Mutating an antibody Fv against a DUF4327 protein

A glutamine on a loop of the target sat among the antibody's light-chain residues, hydrogen bonded to both side chain and backbone. The target was the DUF4327 domain-containing protein of Halomicronema hongdechloris. All structures and binding effects described here were computed, and none was tested by experiment.

Target sequence: MQDTMTNQQVAHPMMKFQRQVQSLVNSKVVKSHDPLWKIALLFGNDWAYWRRELEEFDFTTQDPIEELLAVESWEE

Starting Fv: VH: EVQLQQSGAELVKPGASVKLSCTASGFSITRAKFHWVKQRPEQGLEWIGRIQVSINITKYDPKFQGKATITADTSSNAAYLQLSSLTSEDTAVYFCAREKNGLGYWGQGTLVTVSS VL: DIVLTQSPASLAVSLGQRATISCRASESLYNGEDDWLHWYQQKPGQPPKLLIYRASNLASGIPTRFSGSGSRTDFTLTINPVEADDVATYYCQQQYDLPWAFGGGTKLEIK

Numbering runs sequentially along each chain. Antibody residues are marked heavy-chain or light-chain, and unmarked numbered residues belong to the target. The light chain covered that glutamine, Gln62, along with Trp37, Trp47 and Arg51. The heavy chain set basic side chains against Asp58, Asp63, Glu66 and Glu67. Each mutant was made from and compared with the reference, the best design so far, which was initially the starting Fv.

Heavy-chain I57Y replaced a CDR-H2 isoleucine that rested against Glu67. Following this mutation, the target was predicted to be bound worse than by the reference. The tyrosine touched Glu66 and Glu67 and hydrogen bonded to Glu66. The added bond evidently did not pay, perhaps because a compact aliphatic side chain fitted better here.

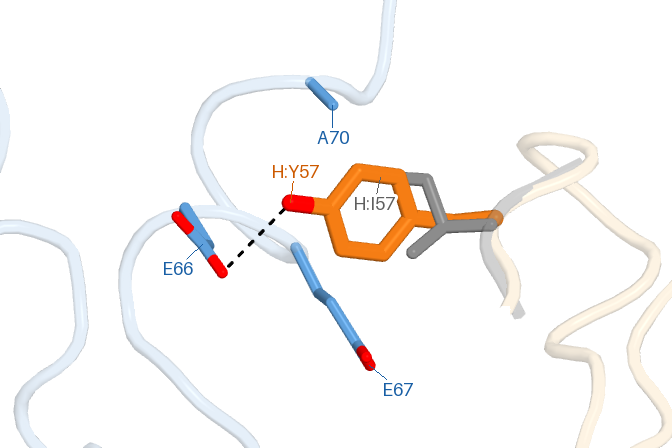
Heavy-chain I57Y, with the old side chain in gray, the new one in orange, and target Glu66, Glu67 and Ala70 in blue. Each close-up shows one of several predicted models, with close polar atoms joined by dashes; the description keeps to bonds found in a majority of the models.

Heavy-chain K33R changed a CDR-H1 lysine that formed a salt bridge with Asp63 and a hydrogen bond to the Asp58 backbone. The variant was expected to associate about as readily as the reference, and was set aside. Arginine kept both interactions and also reached Glu67, but other contacts shifted, and heavy-chain Lys59 lost its bridge to Glu66. Gains and losses may have cancelled.

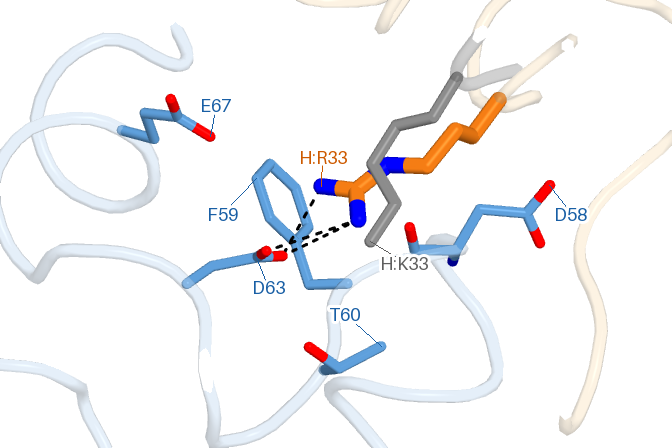
Heavy-chain K33R beside target Asp58, Asp63 and Glu67.

Heavy-chain K59N altered the CDR-H2 lysine paired with Glu66. The binder was now predicted to bind far less readily. Short and neutral, asparagine lost the salt bridge and only grazed Glu67, suggesting that this position needed both reach and positive charge.

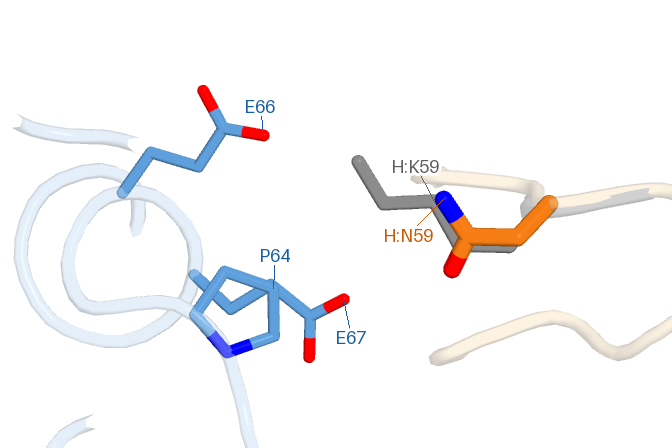
Heavy-chain K59N with target Pro64, Glu66 and Glu67.

Heavy-chain K33Y + light-chain Y96D changed the lysine at Asp58 and Asp63 together with a CDR-L3 tyrosine whose backbone bonded to Gln62. Following these mutations, modelled binding was far worse than the reference's. The complex could not be placed reliably, so no new contacts could be read. Removing a positive charge and adding a negative one plausibly suited this acidic target poorly, but neither mutation could be blamed alone.

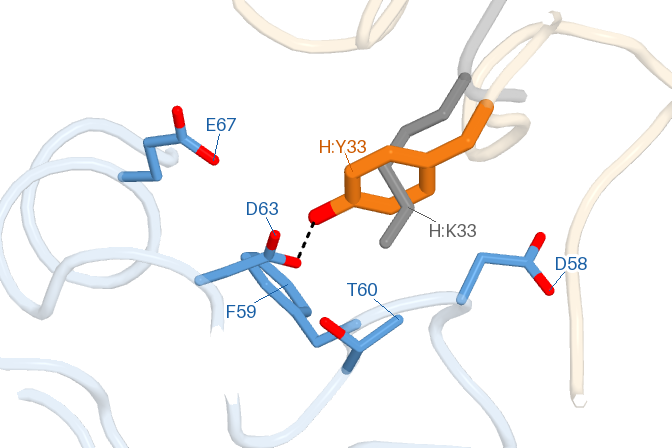
Heavy-chain K33Y with target Asp58, Phe59 and Asp63.

Heavy-chain Q52R + light-chain N31D replaced a CDR-H2 glutamine that brushed Asp58, Phe59 and Glu67, and a CDR-L1 asparagine that touched Trp37 and bonded to Thr61 and Gln62. This variant was computed to associate about as readily as the reference, which was retained. The arginine lay against Phe59, bonded to the Asp58 backbone and bridged to Asp63 and Glu67. The aspartate stayed on Trp37 without the hydrogen bonds. The mutations may have offset each other, or each may have mattered little.

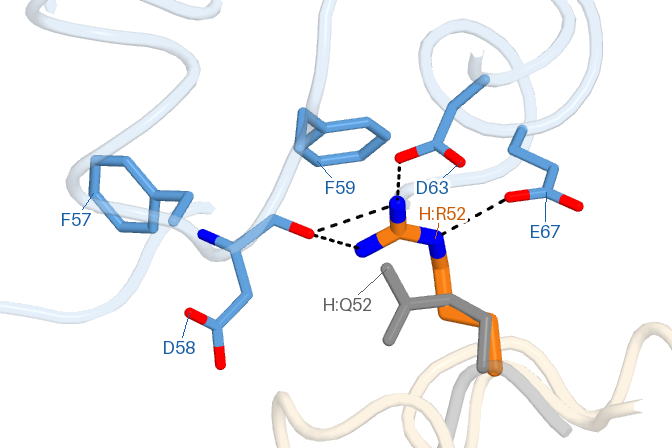
Heavy-chain Q52R among target Asp58, Phe59, Asp63 and Glu67.

Heavy-chain Q52H + S54Q changed the same glutamine and a nearby CDR-H2 serine that had no lasting contact with the target. Following the pair, the target was predicted to be bound better, and this mutant became the reference. Histidine met Phe59 and hydrogen bonded to Glu67, while the new glutamine reached Val71 and the Ser73 backbone. Engaging these underused positions probably helped, though their shares could not be separated.

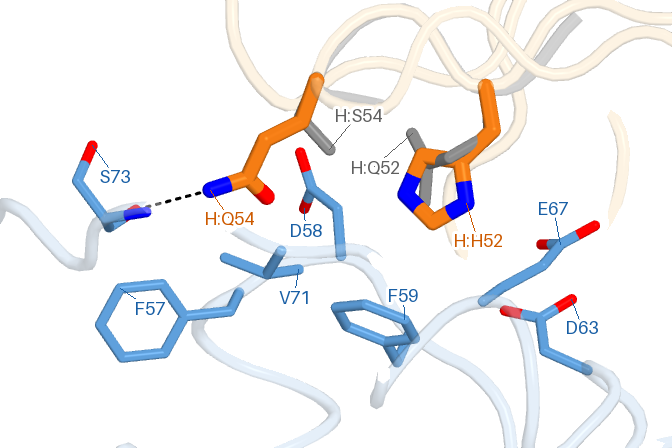
Heavy-chain Q52H + S54Q with target Phe59, Glu67, Val71 and Ser73.

Heavy-chain H52F exchanged that histidine, with its contacts to Phe59 and Glu67, for a nonpolar ring. The variant was expected to associate about as readily as the reference, so histidine stayed. Phenylalanine lay against Asp58 and Phe59 with no bond to Glu67, and heavy-chain Arg50 lost its bridge to Asp63. Ring packing was apparently enough in this setting.

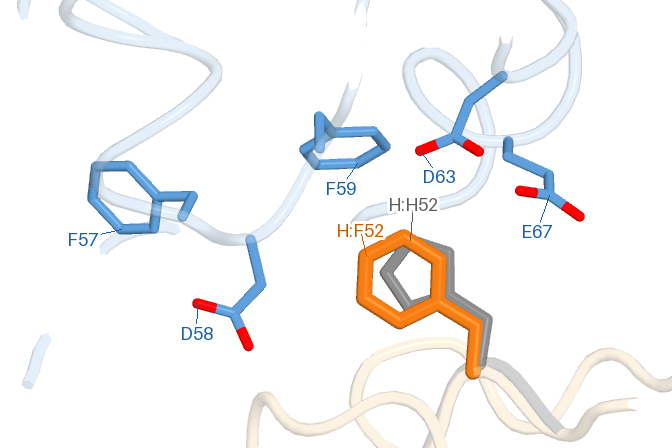
Heavy-chain H52F near target Asp58, Phe59 and Glu67.

Light-chain N31T replaced the asparagine that touched Trp37 and bonded to Thr61 and Gln62. The binder was predicted to bind much as before, and the mutation was not kept. Threonine retained only the Trp37 contact, which suggested that a small residue could do without those hydrogen bonds.

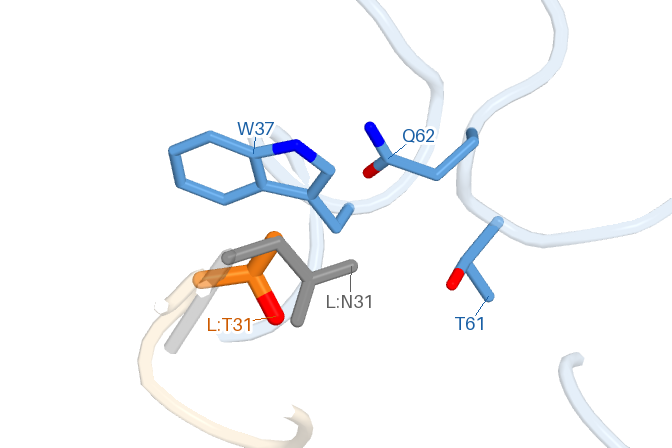
Light-chain N31T with target Trp37, Thr61 and Gln62.

Heavy-chain K33L + H52K removed the lysine at Asp58 and Asp63 and put another in place of the histidine at Phe59 and Glu67. Following these mutations, computed binding was worse than the reference's. Leucine made a backbone hydrogen bond with Asp58 but could not pair with Asp63. The new lysine touched Phe59 and the Phe57 backbone without forming a salt bridge. Where the charge sat seemed to matter, although either mutation could have caused the loss.

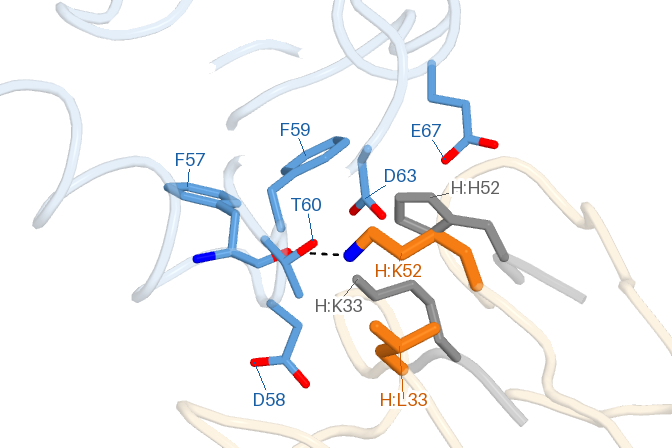
Heavy-chain K33L + H52K with target Phe57, Asp58, Phe59 and Asp63.

Light-chain N31Q added one methylene to the amide side chain at Trp37, Thr61 and Gln62. This variant was predicted to associate less readily than the reference. Glutamine kept Trp37 and Gln62 but lost Thr61, while heavy-chain Ile57 and Lys59 lost Glu67 and Glu66, respectively. Since threonine had given up the Thr61 bond harmlessly, the extra length was the likelier cause.

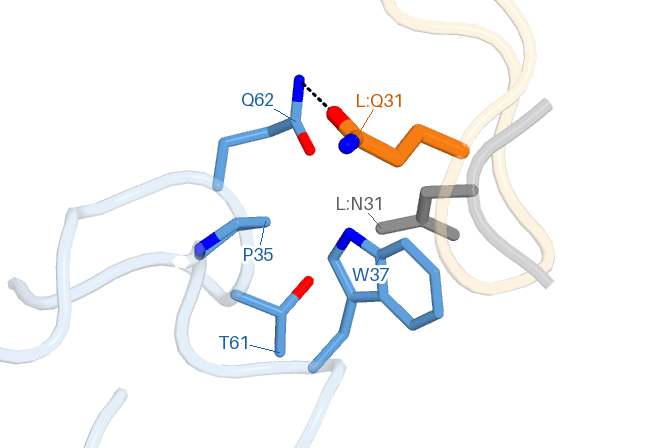
Light-chain N31Q beside target Pro35, Trp37, Thr61 and Gln62.

Heavy-chain I55T changed a CDR-H2 isoleucine lying across Glu67, Ala70 and Val71. The binder was now expected to bind more readily, and this mutant became the reference. Threonine kept the same partners. Nearby, heavy-chain Ile57 gained contact with Glu66 and heavy-chain Lys59 with Pro64, although heavy-chain His52 lost its hydrogen bond to Glu67. A smaller, more polar side chain may have let the loop settle against this acidic helix.

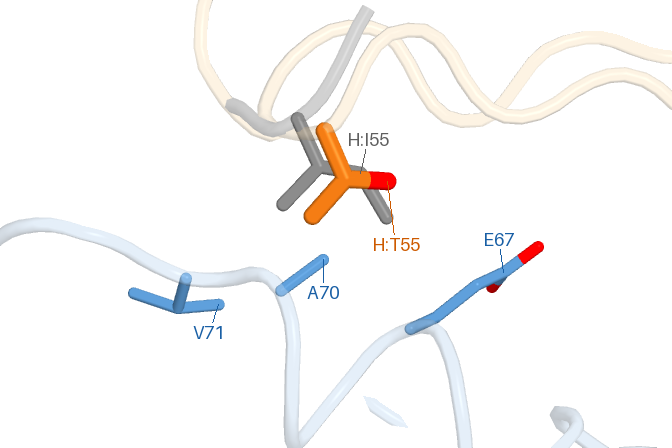
Heavy-chain I55T against target Glu67, Ala70 and Val71.

Light-chain E33D shortened a CDR-L1 glutamate that bonded to Trp47 and formed a salt bridge with Arg51. Following this mutation, the target was predicted to be bound about as well as by the reference, which stood. Aspartate reproduced those contacts, so the position appeared tolerant of a shorter reach.

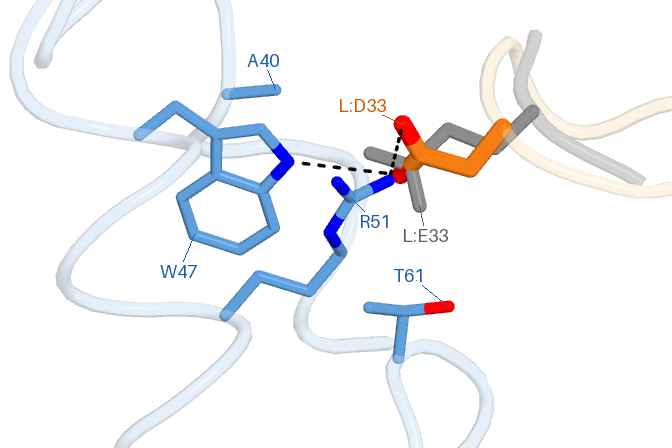
Light-chain E33D with target Trp47 and Arg51.

Light-chain Y96F removed the hydroxyl from the CDR-L3 tyrosine, which by now leaned on Trp37 as well as bonding to Gln62 through its backbone. The variant was computed to associate about as readily as the reference and was not adopted. Both contacts survived, presumably because neither needed the hydroxyl.

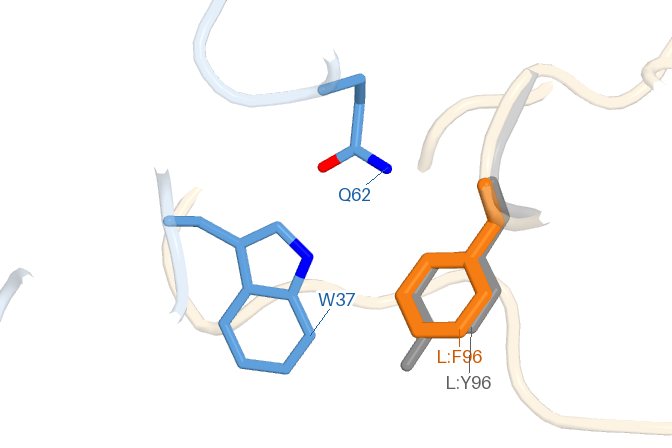
Light-chain Y96F with target Trp37 and Gln62.

Light-chain N31K put lysine in place of the asparagine at Trp37, Thr61 and Gln62. The binder was now predicted to bind far less readily. Lysine touched only Trp37, and neighboring light-chain Glu33 lost its bond to Trp47. A long side chain probably disturbed the loop's fit, and its positive charge may have added to the cost.

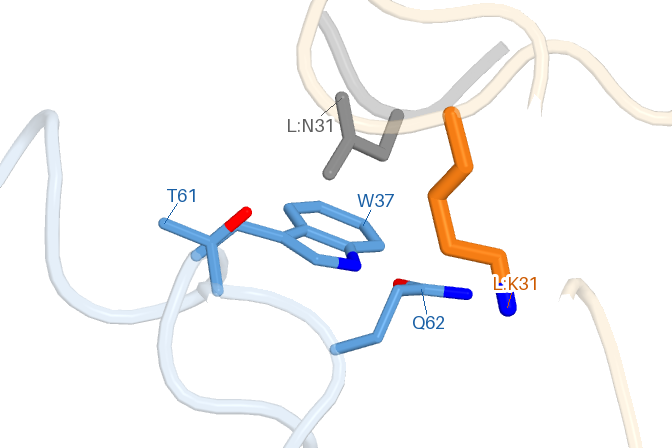
Light-chain N31K near target Trp37, Thr61 and Gln62.

Heavy-chain I57N replaced the isoleucine now resting on both Glu66 and Glu67. Following this mutation, modelled binding was worse than the reference's. Asparagine hydrogen bonded to both glutamates but packed only against Glu67. As with tyrosine, new polar bonds seemed a poor trade for aliphatic packing, perhaps because water already satisfies exposed carboxylates well.

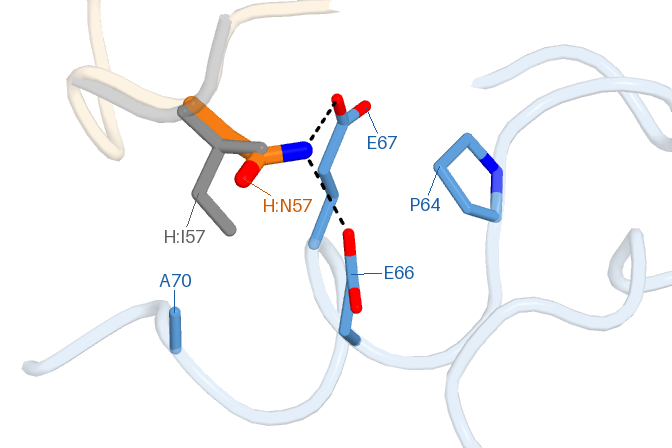
Heavy-chain I57N beside target Glu66 and Glu67.

Heavy-chain H52F was tried again, now alongside heavy-chain Thr55, where the histidine lay against Phe59 and Glu67. The variant was expected to associate less readily than the reference. Phenylalanine kept both partners, but heavy-chain Thr55 came away from Ala70 and Val71. The larger ring may have undone the fit that threonine allowed, showing how a mutation's predicted effect can depend on its neighbors.

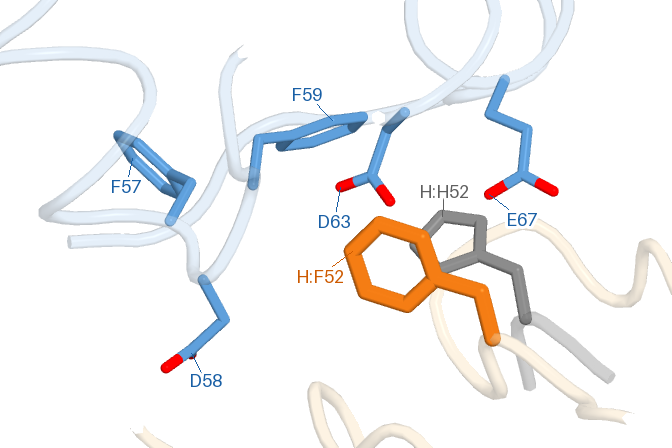
Heavy-chain H52F with target Phe59, Asp63 and Glu67.

Heavy-chain I57T + light-chain N31R changed the isoleucine on Glu66 and Glu67 and the asparagine at Trp37, Thr61 and Gln62. With both, the binder was predicted to bind far less readily. Threonine scarcely reached Glu67, while arginine kept Trp37 and Gln62 but lost Thr61. Earlier mutants made both changes suspect, but this pair could not divide the blame.

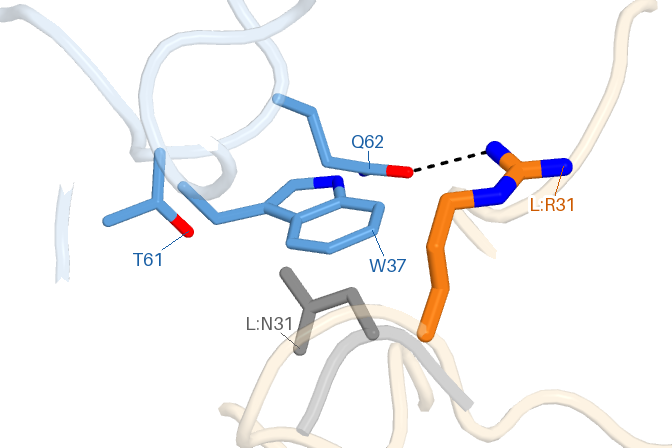
Light-chain N31R with target Trp37, Thr61 and Gln62.

Light-chain E33Y put an aromatic ring in place of the glutamate that engaged Trp47 and Arg51. Following this mutation, the target was expected to be bound about as well as by the reference, so glutamate stayed. Tyrosine lay against Ala40, Trp47 and Arg51, and light-chain Trp36 gained a hydrogen bond to Gln62. These gains apparently made up for the lost salt bridge and Trp47 bond.

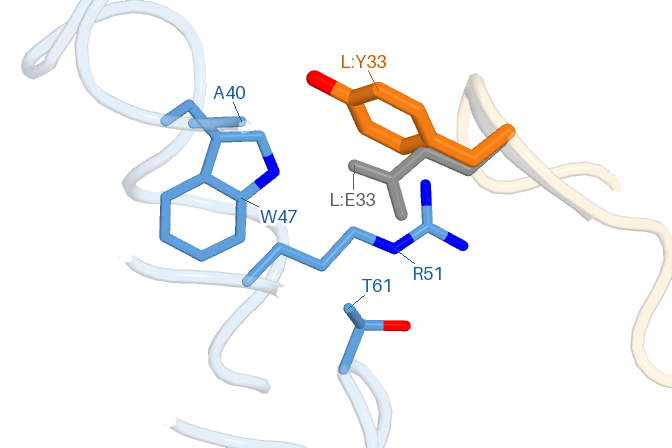
Light-chain E33Y among target Ala40, Trp47 and Arg51.

The best design overall carried heavy-chain Q52H + S54Q + I55T, all in CDR-H2. Its interface was modelled with confidence, and it was predicted to bind far better than the starting Fv.

Final Fv: VH: EVQLQQSGAELVKPGASVKLSCTASGFSITRAKFHWVKQRPEQGLEWIGRIHVQTNITKYDPKFQGKATITADTSSNAAYLQLSSLTSEDTAVYFCAREKNGLGYWGQGTLVTVSS VL: DIVLTQSPASLAVSLGQRATISCRASESLYNGEDDWLHWYQQKPGQPPKLLIYRASNLASGIPTRFSGSGSRTDFTLTINPVEADDVATYYCQQQYDLPWAFGGGTKLEIK

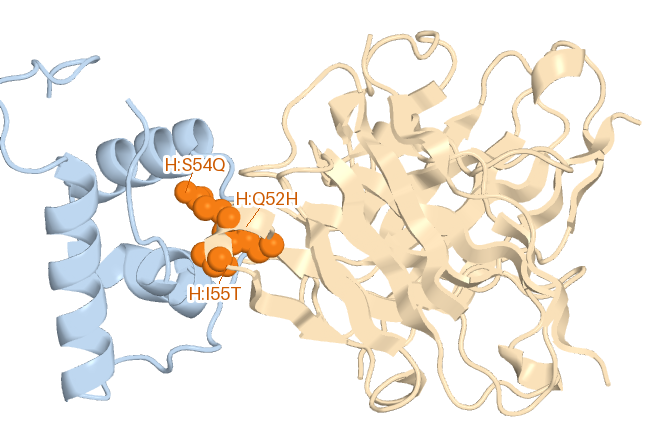
The whole final complex, with the target in pale blue, the binder in pale orange and the side chains that differ from the start as orange spheres.

Against this target's acidic patch, the predictions favored well-placed positive charges: heavy-chain Lys59 at Glu66, and lysine or arginine at heavy-chain position 33 for Asp63. Heavy-chain Arg31, Arg50 and Lys100 also formed salt bridges there but were never varied. Elsewhere in CDR-H2, they favored heavy-chain His52 and Gln54, introduced together, against Phe59 and Val71, the small heavy-chain Thr55 beside Ala70, and the aliphatic heavy-chain Ile57 across Glu66 and Glu67.

Around Trp37 and Gln62, the predictions favored a small residue, asparagine or threonine, at light-chain position 31. They accepted either acid or tyrosine at light-chain position 33, and tyrosine or phenylalanine at light-chain position 96. The changes they argued against were long side chains, especially basic ones, at light-chain position 31, removal of the charge-paired heavy-chain lysines, phenylalanine at heavy-chain position 52 alongside heavy-chain Thr55, and trading the packing of heavy-chain Ile57 for extra hydrogen bonds.